User: An exposed tryptophan stands out at this site on a bacterial thioredoxin domain-containing protein. What makes a 68-residue minibinder suit the surface around it?
Target: MLIQKNLKCLFILLGLLLTAGCAKKAPLAPGDLAPDFRLNTIDNKRFYLNEHAGKVVMLNFWAPWCSVCKTEMVHLEKIYTKYKNNGFVLAGINTEEQDVDGAKVIAQEYRLTYPVLTDSKTRTVKLYGVEVLPHTVLIDRKQKVRFIHSGFKESDIRIITEEIELLLKEEK
Starting binder: GQGDEEMRAARIMFRLFQKLRERRRGPAGVAAALELYEQHKDLLTPGQRAYFDRFVEKHRRRLEAAAQ

Backbone model:
């Protein structure tokens, strides 16, 4: 009987209880549309991810307590300076909403010139499935996630630079 | 190596602040963070421990004020 075999699917589609259970999100993966967000910079300017369609975007998640993140920042500033006039956007996302002042001090100490944002209520951390810092996401000109790097070691800089150049060569 | 130790410490710190950021839990989030901290604090630097301690105390004061 086809109707009884499909009752589980019908109850899922029509059932009150299963709507909440079926809303579970899969982890963010390469090829997915990058989850949109709006955050403020530490200088109280707005950053909307969707406004950067047509550009290659790097999101770098970090925190003031993260020494490995600060080591990475030296390289990220060089990457930003090299590519910023060639359709490349970088946003450093401070994951600690309660320590905006710490993020400001560090951005000044490292002379960062790319926008530094602060996450709100862990919204962007959750959207991007961040589980360790630093965490880097490369987004192509079509707003698709292409590369994800969790953690950091010095050898990653060559790989990330090649990935940025690959994405910049792709059609707008 | 040193790189592996730094990444392990960073993973522990992220999980600690993840527990503190679970706002729907309130005091339970602080308790979960403290439990994880006691299990792993020897793997953290003194600066990381001081950083965590500052924000645990800030969270406790906020929760106590809200209960008044």
């Amino acid at each position: 009987m086809l109707i009884q075999k499909n009752l589980k699917c019908l109850f899922i589609l029509l059932g009150l209880l299963l709507t909440a259970g079926c809303a579970k999100k899969a982890p963010l993966a390469p090829g997915d549309l990058a989850p949109d967000f709006r955050l403020n910079t530490i200088d109280n300017k707005r950053f909307y991810l969707n406004e950067h369609a047509g550009k290659v975007v790097m999101l770098n998640f970090w925190a003031p307590w993260c020494s490995v993140c600060k080591t990475e920042m030296v390289h990220l500033e060089k990457i930003y300076t090299k590519y910023k006039n060639n359709g490349f956007v970088l946003a450093g996302i401070n994951t600690e909403e309660q320590d905006v002042d710490g993020a400001k001090v560090i951005a000044q100490e490292y002379r960062l010139t790319y926008p530094v944002l602060t996450d709100s209520k862990t919204r962007t951390v959750k959207l991007y499935g961040v589980e360790v810092l630093p965490h880097t996401v490369l987004i192509d000109r079509k707003q698709k996630v292409r590369f994800i790097h969790s953690g950091f070691k010095e050898s990653d800089i060559r790989i990330i630079t090649e990935e940025i150049e690959l994405l910049l060569k792709e059609e707008k | 190596g040193q790189g592996d130790e730094e990444m392990r410490a960073a993973r522990i710190m992220f999980r600690l602040f993840q527990k503190l950021r679970e706002r729907r839990r309130g005091p339970a989030g602080v308790a979960a963070a403290l439990e994880l901290y006691e299990q792993h604090k020897d793997l953290l630097t003194p600066g990381q421990r001081a950083y965590f301690d500052r924000f645990v105390e800030k969270h406790r004061r906020r929760l106590e004020a809200a209960a008044q």

Advisor: That is the target's Trp65, flanked by a valine-rich patch and an acidic loop running from Glu96 to Asp99. All structures and binding outcomes here are computed predictions, not measurements. Each variant is compared with the reference, the best design so far.

User: Does R23L/Q48D weaken the binder's hold? Its Arg23 has no steady contact, and Gln48 grazes the target's Trp65.

Advisor: Yes, the predicted hold is reduced, so the reference stays. No reliable pose emerges. A negative charge beside Trp65 may be unwelcome, but either swap could be responsible.

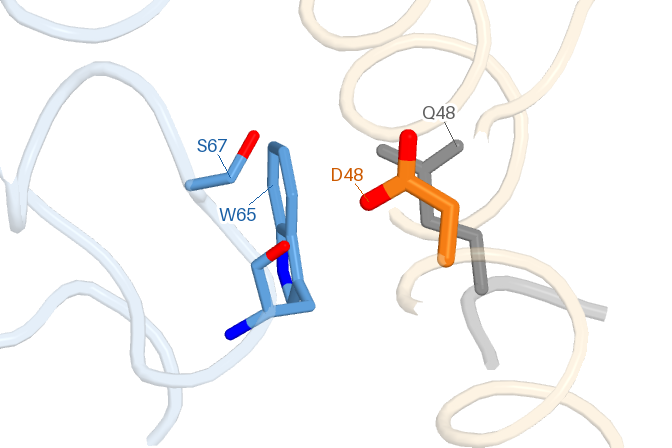
Q48D beside target Trp65 and Ser67, with the old side chain gray, the new one orange and target residues blue. Each close-up shows one of several predicted models, with close polar atoms joined by dashes; the description keeps to bonds found in a majority of the models.

User: Evaluate M13Q/L16I. Binder Met13 rests against Trp65, while Leu16 makes no lasting contact.

Advisor: Predicted affinity increases greatly, making this the reference. Gln13 only brushes Trp65, Ile16 stays off the target, and binder Gln48 gains a hydrogen bond to Trp65's backbone. The binder may seat better, though these contacts hardly explain so large a gain.

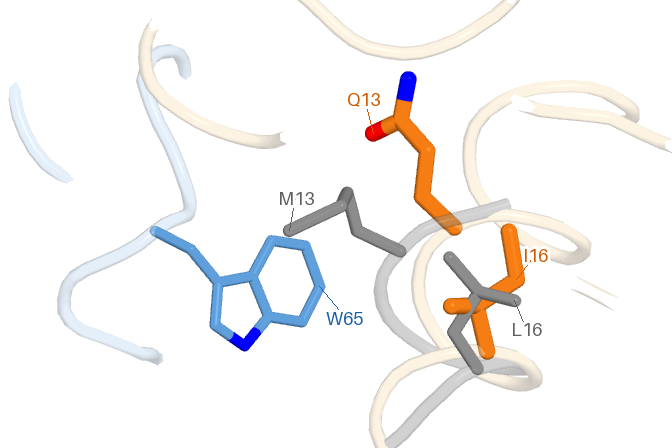
M13Q/L16I near target Trp65.

User: Does M7N/R21H make it stickier? Met7 packs against the target's Val132; Arg21 lies against Thr122 and forms a salt bridge with Glu96.

Advisor: No, it is predicted to be far less sticky, and is dropped. It finds no dependable pose. Giving up both a greasy contact and a charge pair plausibly costs too much.

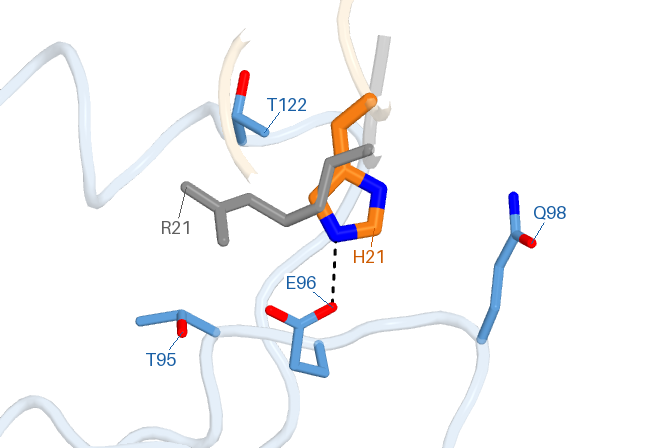
R21H near target Glu96 and Thr122.

User: True or false: M7I/A10F/R23K would cost binding. Met7 meets Val132, Ala10 skims the target's Val132 and Leu133, and Arg23 is free.

Advisor: True, much predicted binding is lost, and the reference stands. The pose becomes uncertain. Branching at position 7 or bulk at 10 might disturb the first helix's fit, but neither is isolated.

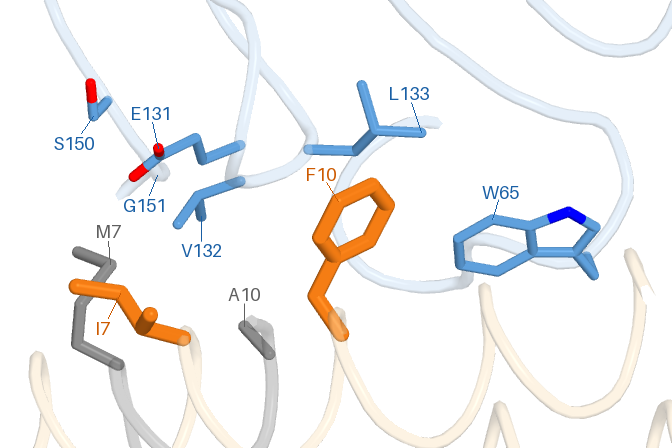
A10F and M7I near target Val132, Leu133 and Ser150.

User: What's the likely effect of Q2F? Gln2, in the binder's opening loop, has no stable partner.

Advisor: Likely a gain in binding, and it becomes the reference. Phe2 settles against the target's Val68, Val132, Gly151 and Phe152, while binder Gly1 hydrogen-bonds through its backbone to Asp156. The ring probably anchors this end by covering a hydrophobic patch.

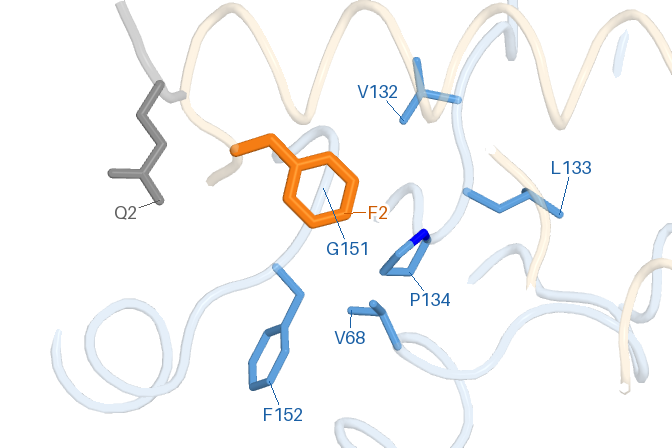
Q2F near target Val68, Val132, Gly151 and Phe152, with the old binder laid onto the new pose.

User: Does F55R loosen the hold? Phe55, in the third helix, leans on the target's Gln98 and Asp99.

Advisor: No, the modelled hold is about the same, so Phe55 stays. Arg55 lies along Gln98 and hydrogen-bonds to its backbone, apparently a fair trade at this polar edge.

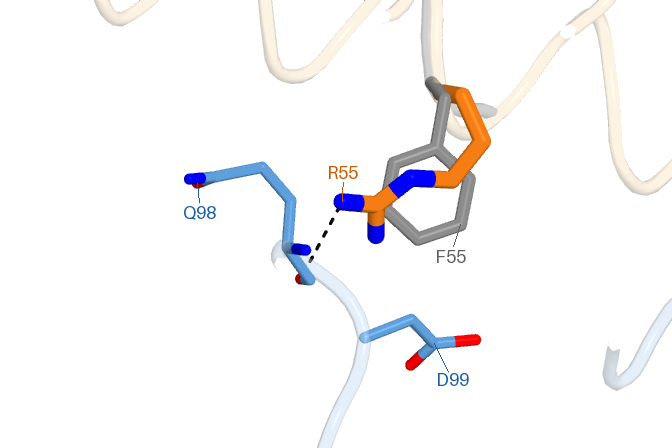
F55R beside target Gln98 and Asp99.

User: Evaluate F17L, where the binder's ring packs against Trp65.

Advisor: Predicted affinity decreases sharply, and Phe17 is kept. No trustworthy pose is found. Leucine is also hydrophobic, so the tryptophan seems to favor a broad aromatic partner.

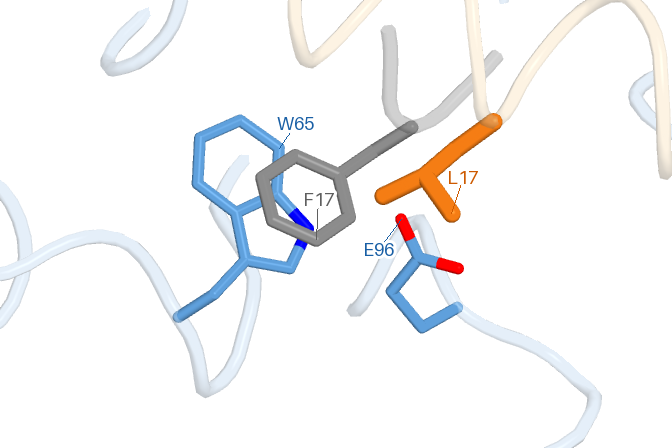
F17L near target Trp65 and Glu96.

User: Does L34K make it stickier? Leu34 sits in the second helix, off the interface.

Advisor: No, it is modelled as about equally sticky and isn't adopted. Lys34 doesn't engage the target either, which probably explains the indifference.

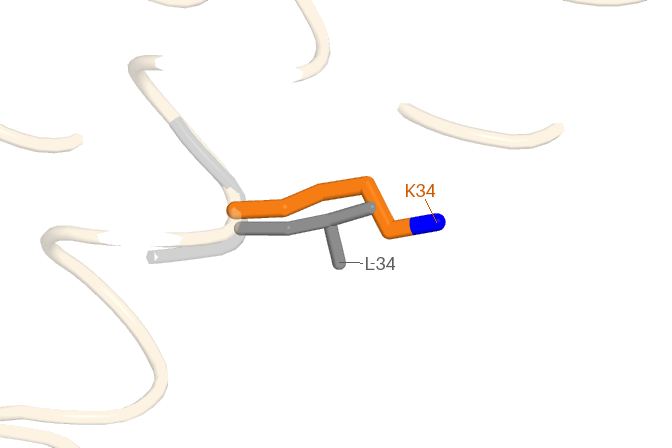
L34K, with no target residue close enough to draw.

User: True or false: G3S/L36F/D53L would cost binding. None of the old residues contacts the target steadily.

Advisor: False; it gains predicted binding and becomes the reference. Of the new residues, only Ser3 reaches the target, grazing Lys153. Binder Arg25 now pairs with Glu97 and Tyr51 meets Glu96, although Gln48 loses its hydrogen bond. The benefit looks indirect and can't be assigned to one swap.

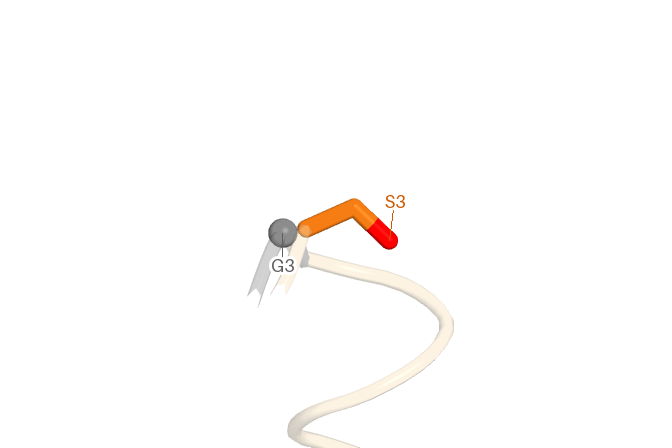
G3S, with no target residue close enough to draw.

User: What's the likely effect of F2P/Y51L? Phe2 covers the hydrophobic patch; Tyr51 touches the target's Pro64, Trp65, Glu96 and Asp99, hydrogen-bonding to the last.

Advisor: Likely a large loss in binding, so both aromatics stay. Pro2 meets Gly151, Phe152 and Lys153 but leaves the valines, and Leu51 retains only Trp65. Both smaller side chains reach less surface, and either could account for the loss.

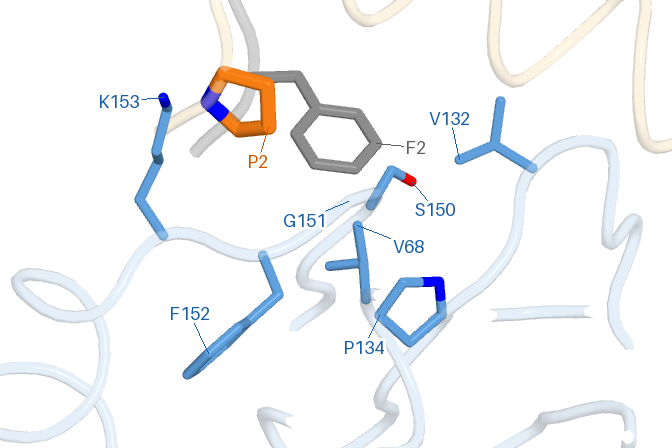
F2P near target Val68, Val132, Phe152 and Lys153.

User: Does K41R/F55R reduce the hold? Lys41 is away from the target, and Phe55 rests on Asp99.

Advisor: No, the computed hold is essentially unaffected, and so the reference remains. Arg41 touches nothing steadily, and Arg55 again bonds to Gln98's backbone. Binder Arg23 replaces Arg25 as Glu97's partner, suggesting these arginines can substitute for each other.

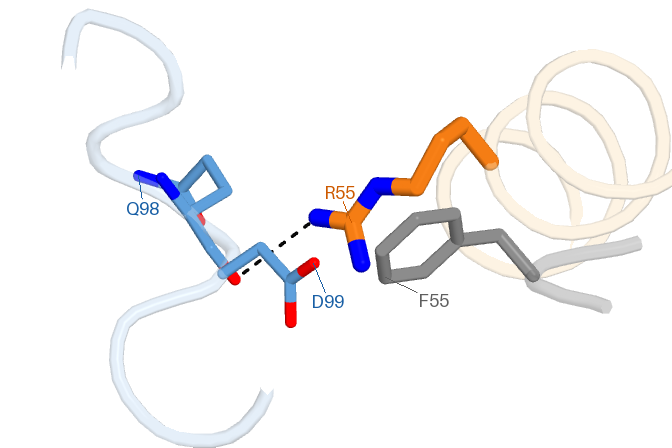
F55R alongside target Gln98 and Asp99.

User: Evaluate R24L/Y51V. Arg24 hydrogen-bonds to the target's Gln98, and Tyr51 spans from Trp65 to Asp99.

Advisor: Predicted affinity falls steeply, so it is discarded. Leu24 scarcely reaches Gln98, and Val51 keeps only Trp65, as leucine did. Neither side chain can hydrogen-bond, and a new salt bridge from binder Arg54 to Asp99 apparently can't compensate.

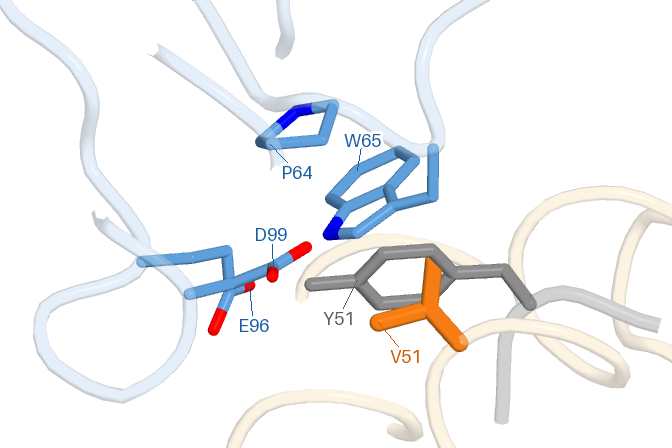
Y51V near target Pro64, Trp65, Glu96 and Asp99.

User: Does R21Y make it stickier? Arg21 forms the salt bridge with Glu96.

Advisor: No, it is expected to be much less sticky, and Arg21 stays. Tyr21 lies against Glu96 and Gln98 without pairing charges, and binder Arg25 lets go of Glu97. Together with the earlier histidine variant, this suggests a need for positive charge here.

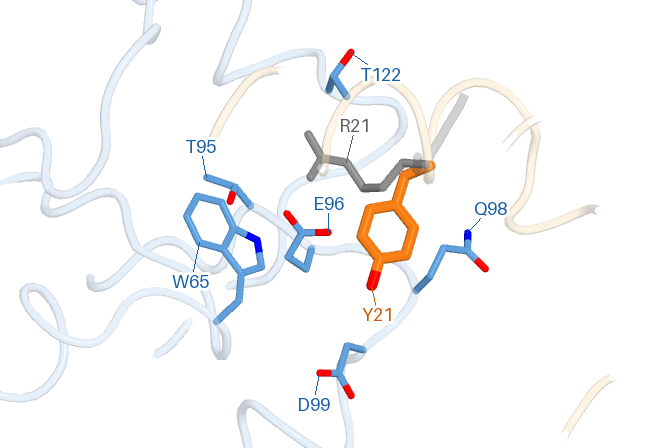
R21Y near target Glu96 and Gln98.

User: True or false: A10F/F14W would cost binding. Ala10 skims the target's Glu131 to Leu133, while Phe14 nestles among Trp65, Val125 and Val130 to Leu133.

Advisor: True, predicted binding is lost, so the reference holds. Phe10 packs against Val132; Trp14 adds Thr95 and a hydrogen bond to Val130's backbone. But Phe2 slips off Val68 and Val132, so the added bulk may displace that anchor.

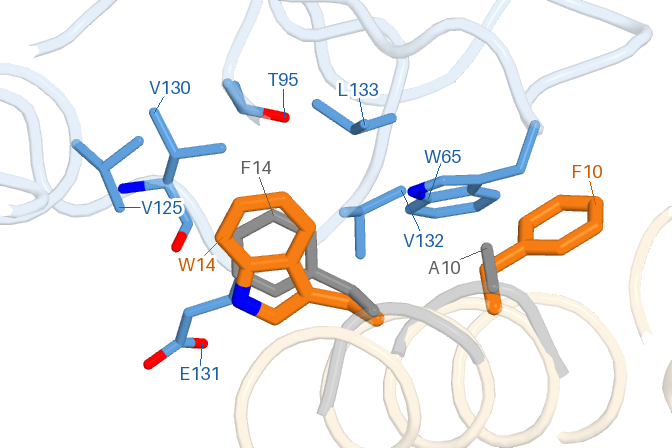
F14W and A10F near target Trp65, Thr95, Val130 and Val132.

User: What's the likely effect of P27G/H40V/F55R? Pro27 and His40, in the second helix, are off the target; Phe55 touches Asp99.

Advisor: Likely a large loss in binding, and it isn't kept. Gly27 and Val40 stay clear of the target. Arg55 pairs with Glu96, while binder Arg24 and Arg25 lose their partners. Since F55R was tolerated before, the other swaps may unsettle the binder's fold.

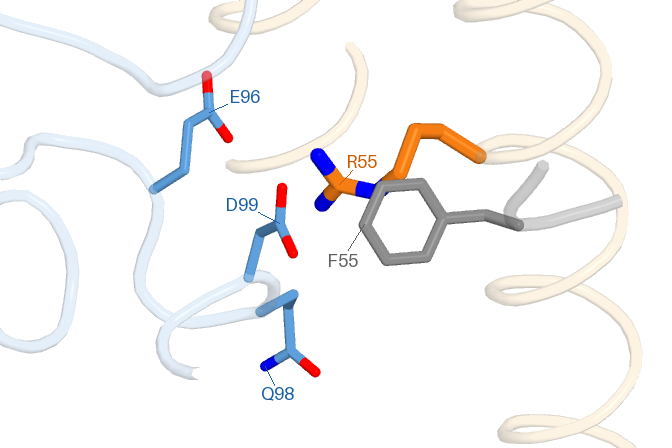
F55R near target Glu96, Gln98 and Asp99.

User: Does G26D/R49Q reduce the hold? Neither loop residue Gly26 nor third-helix Arg49 has a steady target contact.

Advisor: No, the predicted hold becomes firmer, giving a new reference. Neither new residue engages the target. Binder Arg24 takes over Glu97 from Arg25, His59 hydrogen-bonds to Gln98, and Gln48 regains Trp65's backbone. The swaps may help by repositioning other side chains.

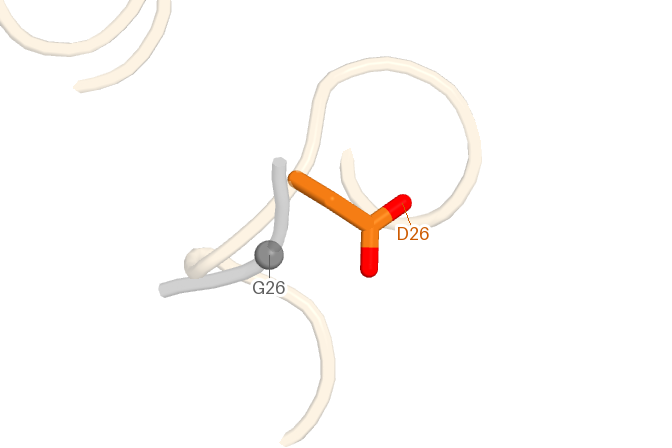
G26D, with no target residue close enough to draw.

User: Evaluate F2Q/F17L/F55M. These phenylalanines meet the hydrophobic patch, Trp65, and Gln98 with Asp99, respectively.

Advisor: Predicted affinity decreases greatly, so it is set aside. Gln2 touches Val68 and bonds to Phe152's backbone but misses Val132. Leu17 meets Trp65 and Glu96, and Met55 keeps the old partners. The earlier single swaps point to positions 2 and 17 as the probable causes.

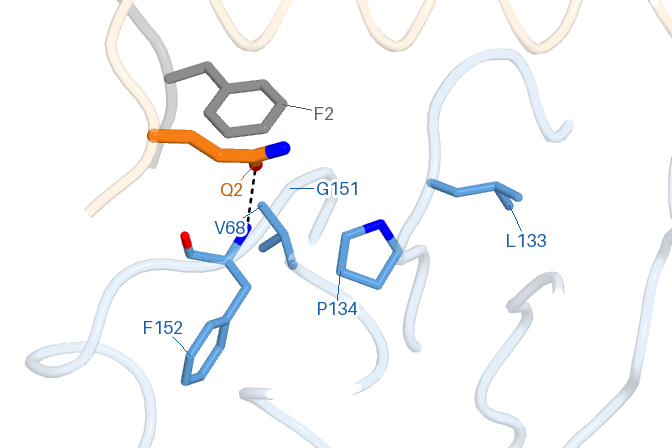
F2Q near target Val68, Gly151 and Phe152, with the old binder laid onto the new pose.

User: Which design comes out best, and what does this target want?

Advisor: The best carries Q2F/G3S/M13Q/L16I/G26D/L36F/R49Q/D53L, with a confidently modelled interface and far better predicted binding than the start.
Final binder: GFSDEEMRAARIQFRIFQKLRERRRDPAGVAAALEFYEQHKDLLTPGQQAYFLRFVEKHRRRLEAAAQ

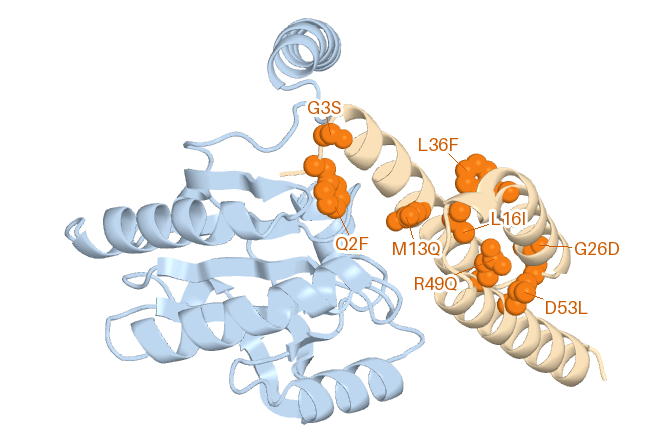
The final complex, with the target pale blue, the binder pale orange and side chains that differ from the start as orange spheres.

The predictions favor aromatic rings around the target's Trp65: binder Phe14, Phe17 and Tyr51, whose hydroxyl can also reach Asp99. Phe2 covers the patch at Val68 and Phe152, and joins Met7 and a small Ala10 against Val132. The acidic loop suits arginine, with Arg21 at Glu96 and Arg24 at Glu97. Binder Glu6 and Arg11 add salt bridges to Lys153 and Glu131, though neither was varied.

Position 55 can take phenylalanine or arginine, and swaps away from the interface can matter in either direction. The predictions argue against shrinking the rings at 2, 17 or 51, enlarging 10 and 14 together, or removing the charge at 21.